# Antibody Fv mutations against signal recognition particle 19 kDa protein

The target is the signal recognition particle 19 kDa protein from Methanomicrobiales: MIIPVIRFTDQTVIMEDERILYPCYFNKELKRSEGRRVPVSAGITKPDTQNIYKAAKKAGLSARTEESKHPAHWTEKGGRIIVSWKGSKEILIKKIAEKLSEGN

The starting Fv, numbered sequentially along each chain, is: VH: QVQLVQSGPEVKKPGASVKVSCKASGYNLTGLVISWVRQAPGQGLEWLGWIYLPSGTTNYAQKFQGRVTMTTDTSTSTASMELRSLRSDDTAVYYCARLELEPLNNPNDYTPTGFDPWGQGTLVTVSS VL: DIQMTQSPVSLSASVGDRVTITCRASQSVSNFLNWYQQKPGRAPKLLIYYASTLQTGGPSRFSGRGSETEFSLTISSLQPEDFATYYCQQVQSLPWTFGQGTKLEIK

Predicted starting complex, target first:
Amino acid sequence: MIIPVIRFTDQTVIMEDERILYPCYFNKELKRSEGRRVPVSAGITKPDTQNIYKAAKKAGLSARTEESKHPAHWTEKGGRIIVSWKGSKEILIKKIAEKLSEGN
Amino acid sequence: QVQLVQSGPEVKKPGASVKVSCKASGYNLTGLVISWVRQAPGQGLEWLGWIYLPSGTTNYAQKFQGRVTMTTDTSTSTASMELRSLRSDDTAVYYCARLELEPLNNPNDYTPTGFDPWGQGTLVTVSS
Amino acid sequence: DIQMTQSPVSLSASVGDRVTITCRASQSVSNFLNWYQQKPGRAPKLLIYYASTLQTGGPSRFSGRGSETEFSLTISSLQPEDFATYYCQQVQSLPWTFGQGTKLEIK
Repeated sequence: MIIPVIRFTDQTVIMEDERILYPCYFNKELKRSEGRRVPVSAGITKPDTQNIYKAAKKAGLSARTEESKHPAHWTEKGGRIIVSWKGSKEILIKKIAEKLSEGN
Repeated sequence: QVQLVQSGPEVKKPGASVKVSCKASGYNLTGLVISWVRQAPGQGLEWLGWIYLPSGTTNYAQKFQGRVTMTTDTSTSTASMELRSLRSDDTAVYYCARLELEPLNNPNDYTPTGFDPWGQGTLVTVSS
Repeated sequence: DIQMTQSPVSLSASVGDRVTITCRASQSVSNFLNWYQQKPGRAPKLLIYYASTLQTGGPSRFSGRGSETEFSLTISSLQPEDFATYYCQQVQSLPWTFGQGTKLEIK
């Protein structure tokens, strides 16, 4: 099976042990087809890059923010988070979601 | 919700060029991809290409390569399509439409879904 | 280029009828097949993407089926507002191509 792929130029060099996270992954108001990657119960309302960055720091992870935006996402303040992570991206997303739910 | 509003109708002679604009307005204009589709009178739909508004990256249908230029003005959230060396069989309604995308696992990779919403269409008539 | 062939080219039907329109691709498009509805003087409207997924806000009487080269759009109980021209579109391979359309008219 051949899946049609459109790629937009990534202006940021990312390393093999880095993962890109977009705030939309954690937005409980979006459908999965709109970019949500966590269950609704694990999401938050209108997440931004600062929310995700703080959650990564609370999880003990090295992270940085960048201004590049996910082309399919309309409400984001901008940017994405690059996190140092060698494991599965899905596990990383769950770990971040847990720290987001811990709130303040 | 995104709305697409196109420029008004055009009448051109063969050999001329035409430029149709498509202004995107409403909520969430970041990362917009605009596709262009035309429909000759009483006929079906034909895809011309798409443009990614933030960078101006384009992909043209081979049939129009060399005759079409798509551009963006990000300050006004406007995409434009110029068709050169017009012929009478270029007479059509020209539509802009947002290409919807779903993200894939690889960074910056997407798969197309469909076109929604569409602009109201711009009639371009090419006659001598 | 992948040719998309619709049948029938036109049909007449009554309110309440079950209607099925077909679309055939000249080579496999997997499930990357869309359906659009277009009324005279209006832009097309996305009804179905990925062969069978109803676009948000679309009426549940519309359903799509098929994969690879054979696809159909079914309207389970025709309503007055459904009289329009319907187009399939493949997005598997560039250039993206549409079927020639099926005009659905009131009997």

All structures and binding outcomes here come from computation, and none has been measured.

## Step 1: VH leucine 104 to proline

Assuming the binder acquires proline at VH 104, the complex is predicted to be less stable. VH Leu104, in CDR-H3, packs against target Val5, while the variant has no reliable pose. Proline may shorten that hydrophobic reach or distort the loop. The starting design remains the incumbent.

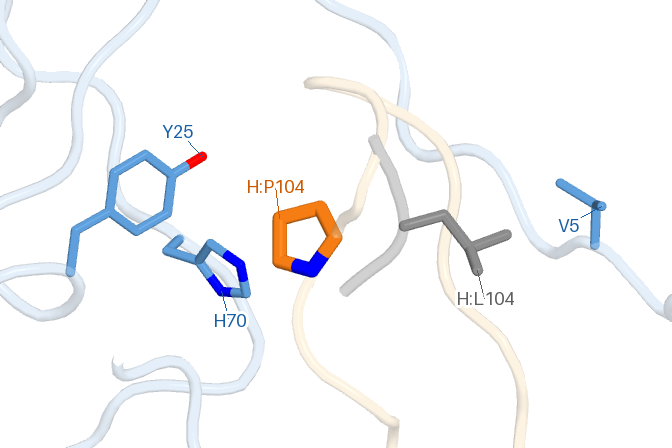
VH leucine 104 to proline, overlaid on the earlier pose near target Val5, Tyr25 and His70, with the old side chain gray, the new one orange and target residues blue. Dashes in these pictures mark polar contacts in a single prediction; some don't hold up in repeat predictions, and the text doesn't count them.

## Step 2: VH tyrosine 52 to arginine

With arginine at VH 52, predicted binding is far better. The CDR-H2 tyrosine lies against target Phe8 and Pro71. Arginine keeps the Phe8 contact and forms a salt bridge with target Asp10, so its long stem and charged tip appear to suit this mixed surface.

The pose also shifts. VH Thr30 meets target Thr12 and Arg64, and the VH Pro103 backbone bonds to target Gln50, while contacts with target Arg37 and His70 lapse. This variant becomes the incumbent.

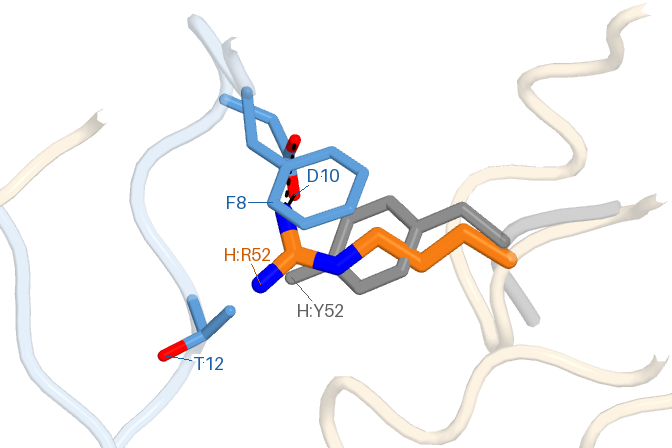
VH tyrosine 52 to arginine in the new pose, with target Phe8, Asp10 and Thr12.

## Step 3: VH asparagine 108 to isoleucine and VL serine 30 to tyrosine

This double variant, set against the incumbent, is a weaker predicted binder. VH Ile108 keeps the backbone pairing with target Phe8 and packs on target Arg7 and Glu67, but cannot make asparagine's side-chain hydrogen bonds to the target backbone. In CDR-L1, VL Tyr30 covers target Met1 and Ile2, which serine only grazes. The lost bonds may outweigh the added packing, though neither mutation is tested alone. Both are dropped.

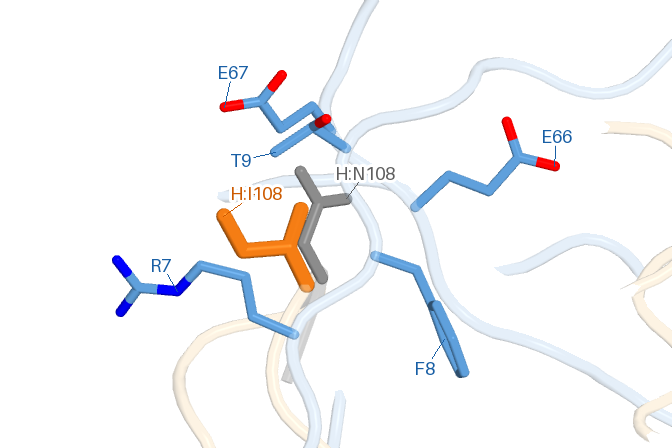
VH asparagine 108 to isoleucine, with target Arg7, Phe8 and Glu67.

## Step 4: VH asparagine 105 to valine

The computation predicts that valine at VH 105 weakens binding sharply. Asparagine only brushes target Asp48, Thr49 and Gln50, so its direct contacts explain little. With valine the pose shifts, VH Glu100 and Glu102 engage target Lys69, and VH Pro103 leaves target Gln50 and Tyr53. This part of CDR-H3 may need a polar residue to sit as before. The incumbent stands.

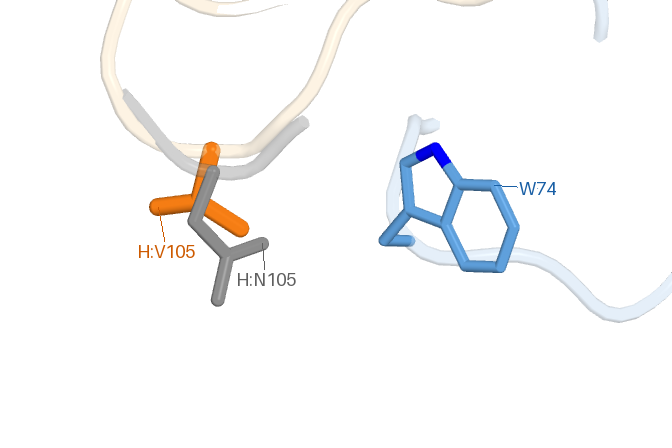
VH asparagine 105 to valine in the new pose, beside target Trp74.

## Step 5: VH tyrosine 110 to isoleucine

If the binder takes isoleucine at VH 110, the modelled complex is far less stable. VH Tyr110, in CDR-H3, pairs its backbone with target Ile6, packs on target Phe8 and hydrogen-bonds to target Thr65. The variant finds no dependable pose, perhaps because a branched aliphatic group cannot fill the space of a flat ring. Tyrosine stays.

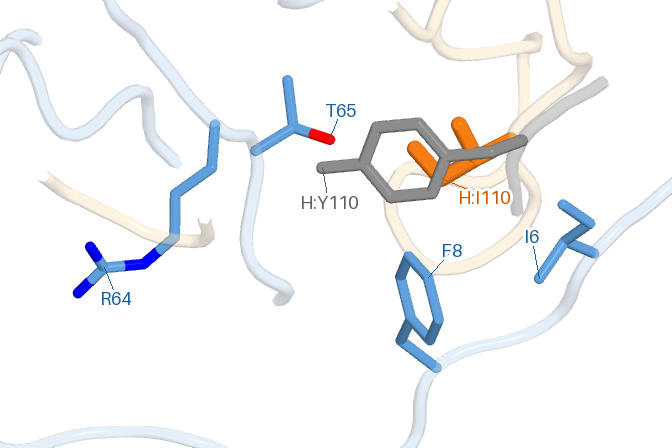
VH tyrosine 110 to isoleucine, with target Ile6, Phe8, Arg64 and Thr65.

## Step 6: VH tyrosine 110 to glutamine

With glutamine at VH 110, binding is expected to be far worse. The model cannot place this variant with confidence. Glutamine can form hydrogen bonds, but it has no ring to lay against target Phe8, which suggests that polarity alone is insufficient. The incumbent is unchanged.

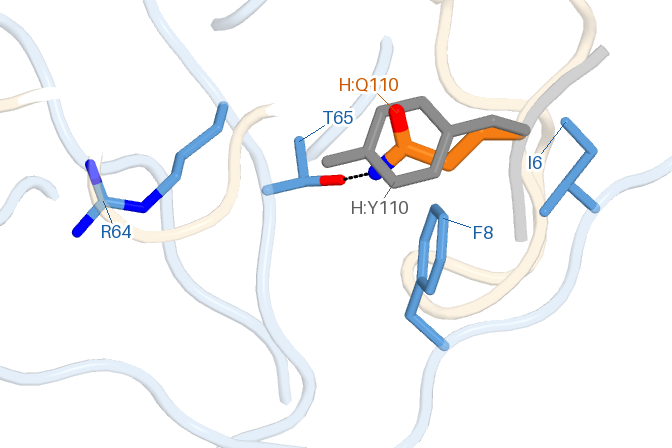
VH tyrosine 110 to glutamine, with target Ile6, Phe8, Arg64 and Thr65.

## Step 7: VH tyrosine 110 to histidine and VL valine 91 to glutamine

Compared with the incumbent, this variant is a much weaker predicted binder. Its pose is uncertain. Histidine offers target Phe8 a smaller, more polar ring, and the CDR-L3 mutation replaces a valine that scarcely reaches target Pro4. Their effects cannot be separated, and neither is kept.

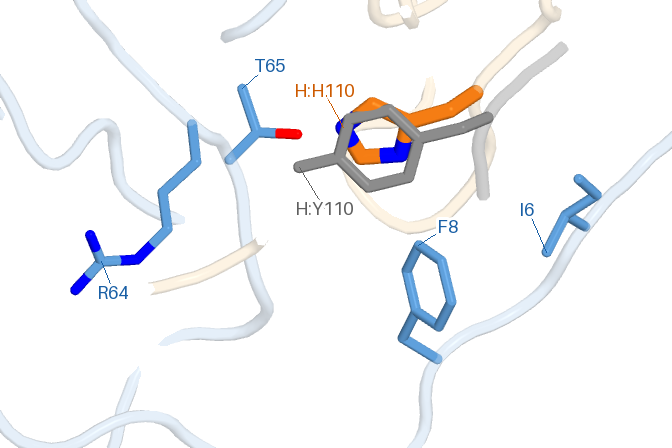
VH tyrosine 110 to histidine, overlaid on the earlier pose near target Ile6, Phe8 and Thr65.

## Step 8: VH threonine 30 to serine and VH asparagine 105 to threonine

The computation predicts that this pair strengthens binding. In CDR-H1, VH Thr30 packs on target Thr12 and Arg64. Serine instead hydrogen-bonds to the backbone of target Val13 and bonds through its own backbone to target Arg64, perhaps because the smaller residue can settle closer.

VH Thr105 stays lightly against target Asp48, Thr49 and Gln50. It resembles valine in shape but has a hydroxyl, consistent with a preference for polarity there. VH Ser55 also gains contact with target Asp10. Neither mutation can be credited alone, and both enter the incumbent.

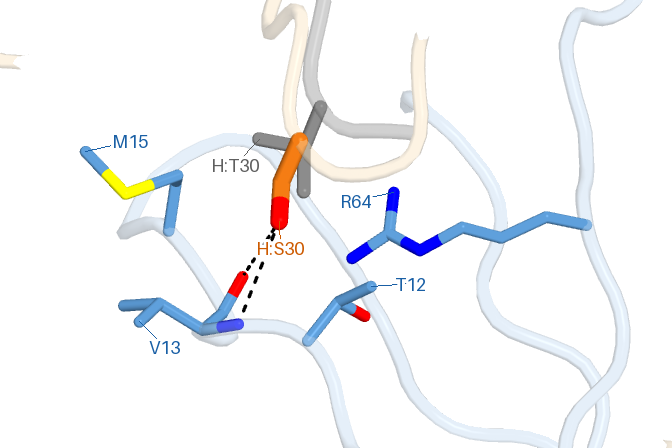
VH threonine 30 to serine, with target Thr12, Val13 and Arg64.

## Step 9: VH tyrosine 110 to phenylalanine

Assuming the binder acquires phenylalanine at VH 110, the complex is predicted to be about as stable as before. The hydrogen bonds to target Thr65 disappear, but the backbone pairing with target Ile6 and the packing on target Phe8 survive. The ring therefore seems to matter more than the hydroxyl. The incumbent keeps tyrosine.

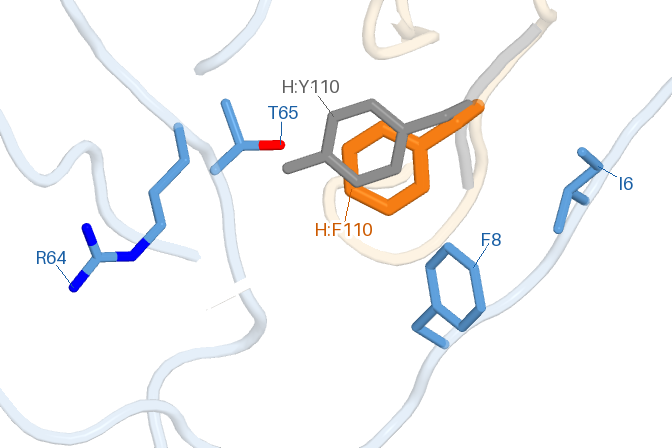
VH tyrosine 110 to phenylalanine, with target Ile6, Phe8, Arg64 and Thr65.

## Step 10: VH tyrosine 110 to arginine and VL phenylalanine 32 to leucine

Under these mutations, modelled binding is far worse. Two aromatic rings go at once, one against target Phe8 and the other, in CDR-L1, against target Ile3 and Pro4. No trustworthy pose emerges. Arginine would also bring positive charge near target Arg64, but the cause cannot be assigned to either mutation. Both are discarded.

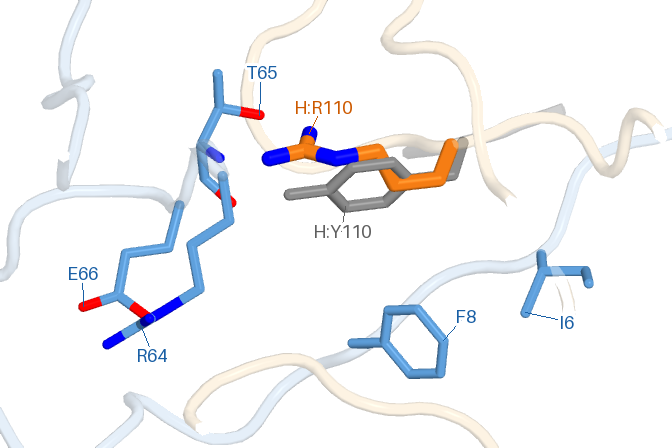
VH tyrosine 110 to arginine, overlaid on the earlier pose near target Phe8, Arg64 and Thr65.

## Step 11: VH proline 107 to aspartate and VH asparagine 108 to lysine

This variant is expected to bind far more weakly than the incumbent. VH Pro107 nestles among target Thr49, Thr65, Glu66, Glu67 and Gly79, while VH Asn108 bonds to target Phe8 and Glu67. In the shifted pose, VH Asp107 forms salt bridges with target Arg37 and Lys89 but lies near the like charge of target Glu90, and VH Lys108 makes only glancing contact. The new ion pairs apparently do not repay the lost fit, and the incumbent holds.

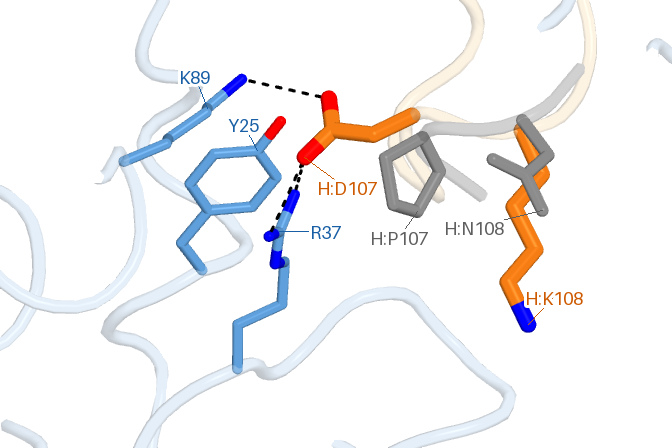
VH proline 107 to aspartate and VH asparagine 108 to lysine in the new pose, with target Tyr25, Arg37 and Lys89.

## Step 12: VH proline 54 to serine

The computation predicts that serine at VH 54 strengthens binding. The CDR-H2 proline has no consistent target contact, whereas serine hydrogen-bonds to target Asp10, already the partner of VH Arg52. A small donor plausibly suits this carboxylate. VH Tyr27 and Asn28 also gain contacts with target Ser84, and VH Asn28 with target Ala63, although VH Ser30 loses its bond to target Arg64. The mutation joins the incumbent.

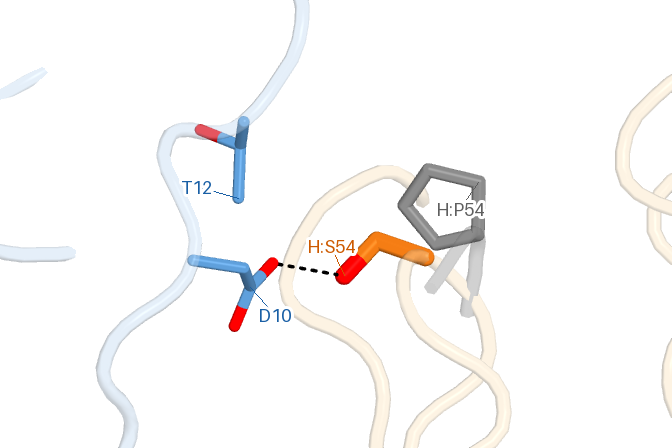
VH proline 54 to serine, with target Asp10 and Thr12.

## Step 13: VH arginine 52 to tryptophan

If the binder takes tryptophan at VH 52, the predicted complex is much less stable. Like the original tyrosine, tryptophan packs on target Phe8 and Pro71 and offers target Asp10 no salt bridge. The pose moves, and CDR-H1 loses contacts with target Ala63, Arg64 and Ser84. Aromatic bulk seems a poor substitute for the charge, so arginine stays.

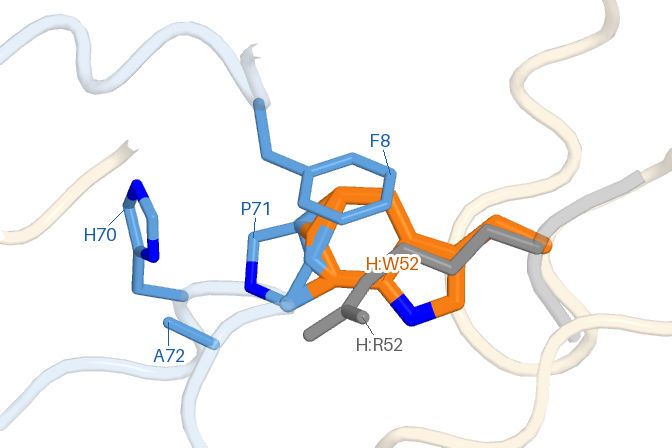
VH arginine 52 to tryptophan in the new pose, with target Phe8, His70 and Pro71.

## Step 14: VH tyrosine 110 to phenylalanine, with VH Ser54 present

With phenylalanine at VH 110 in the current incumbent, predicted binding is essentially unaffected. Again the contacts with target Ile6 and Phe8 persist while the bonds to target Thr65 go. The salt bridge from VH Glu102 to target Lys57 also lapses. The hydroxyl looks dispensable in both backgrounds, but with no gain the incumbent is retained.

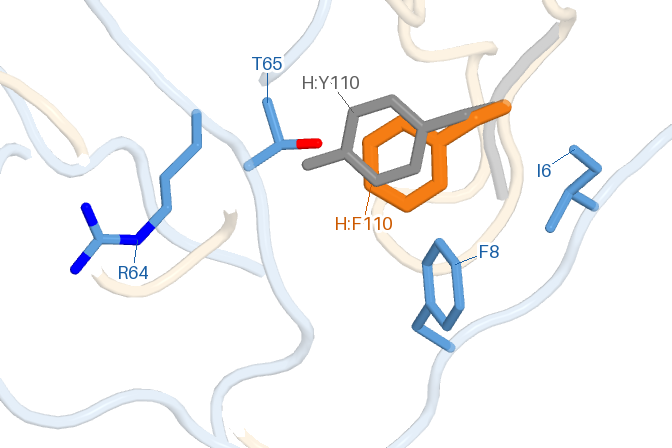
VH tyrosine 110 to phenylalanine, with target Ile6, Phe8, Arg64 and Thr65.

## Step 15: VH tyrosine 110 to asparagine and VL tyrosine 49 to leucine

Set against the incumbent, this variant is a far weaker binder in the model. VH Asn110 bonds to the backbone of target Ile6 but loses target Phe8 and Thr65. At framework position VL 49, a faint contact with target Lys57 fades. The pose shifts and CDR-H1 contacts are lost. This fits a need for the ring at VH 110, though the VL mutation may contribute. Neither is carried forward.

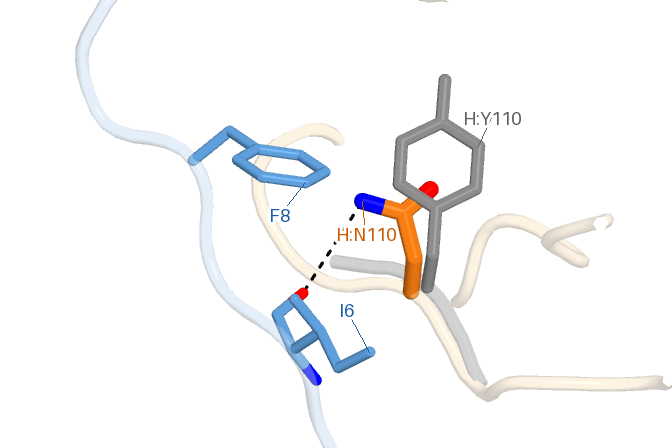
VH tyrosine 110 to asparagine in the new pose, with target Ile6 and Phe8.

## Step 16: VH arginine 52 to methionine

The computation predicts that methionine at VH 52 weakens binding greatly. Methionine is long and flexible like arginine and still touches target Phe8, but it cannot pair with target Asp10. The pose shifts, and VH Asn28 loses its bonds to target Ala63 and Ser84. Together with tyrosine and tryptophan, this points to the salt bridge as what holds the pose. Arginine remains.

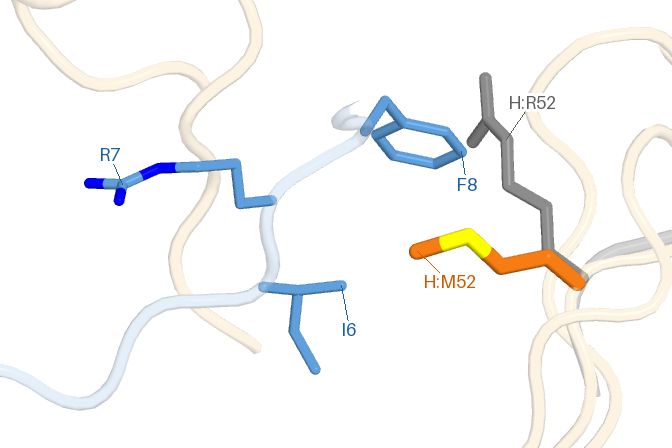
VH arginine 52 to methionine in the new pose, with target Ile6, Arg7 and Phe8.

## Step 17: VH proline 107 to glutamine

Assuming the binder acquires glutamine at VH 107, the complex is predicted to be far less stable. Glutamine keeps the backbone bond to target Thr65 and the packing on target Glu66, Glu67 and Gly79, losing only target Thr49. That hardly explains so large a drop, and proline may also help by stiffening CDR-H3. The incumbent stands.

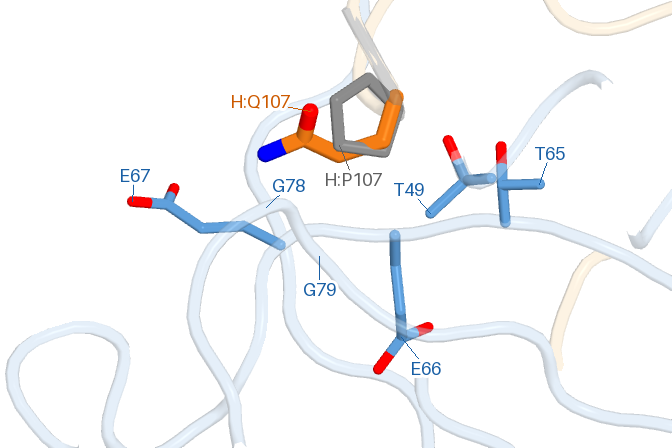
VH proline 107 to glutamine, with target Thr49, Thr65, Glu66, Glu67 and Gly79.

## The resulting design

The best design is the incumbent from step 12, which is predicted to bind far better than the start and has a confidently modelled interface. It carries four VH mutations: threonine 30 to serine, tyrosine 52 to arginine, proline 54 to serine and asparagine 105 to threonine.

Its sequence is: VH: QVQLVQSGPEVKKPGASVKVSCKASGYNLSGLVISWVRQAPGQGLEWLGWIRLSSGTTNYAQKFQGRVTMTTDTSTSTASMELRSLRSDDTAVYYCARLELEPLTNPNDYTPTGFDPWGQGTLVTVSS VL: DIQMTQSPVSLSASVGDRVTITCRASQSVSNFLNWYQQKPGRAPKLLIYYASTLQTGGPSRFSGRGSETEFSLTISSLQPEDFATYYCQQVQSLPWTFGQGTKLEIK

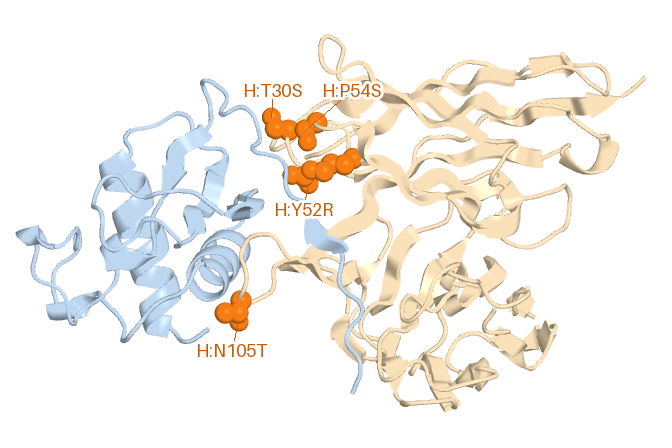
The whole final complex, with the target pale blue, the binder pale orange and side chains that differ from the start as orange spheres.

## What this target wants from a binder

The predictions favor a binder built around the target's N-terminal stretch. VH 108 and VH 110 pair their backbones with target Phe8 and Ile6, while VH Val33, Trp50 and Leu101 pack around target Phe8. VH Asp109 forms a salt bridge with target Arg7, VH Leu104 covers target Val5, and VL Phe32 covers target Ile3 and Pro4.

At VH 110 the predictions favor a six-membered aromatic ring, either tyrosine or phenylalanine. At target Asp10 they favor positive charge from VH Arg52 and a small hydrogen-bond donor from VH Ser54. They also favor proline at VH 107 and, on the evidence of paired mutations only, serine at VH 30, threonine at VH 105 and asparagine at VH 108.

They argue against uncharged residues at VH 52, valine at VH 105, proline at VH 104, and aliphatic or polar replacements for the ring at VH 110. New salt bridges elsewhere deserve caution when they come with a shift that pulls CDR-H3 away from target Gln50 and Tyr53.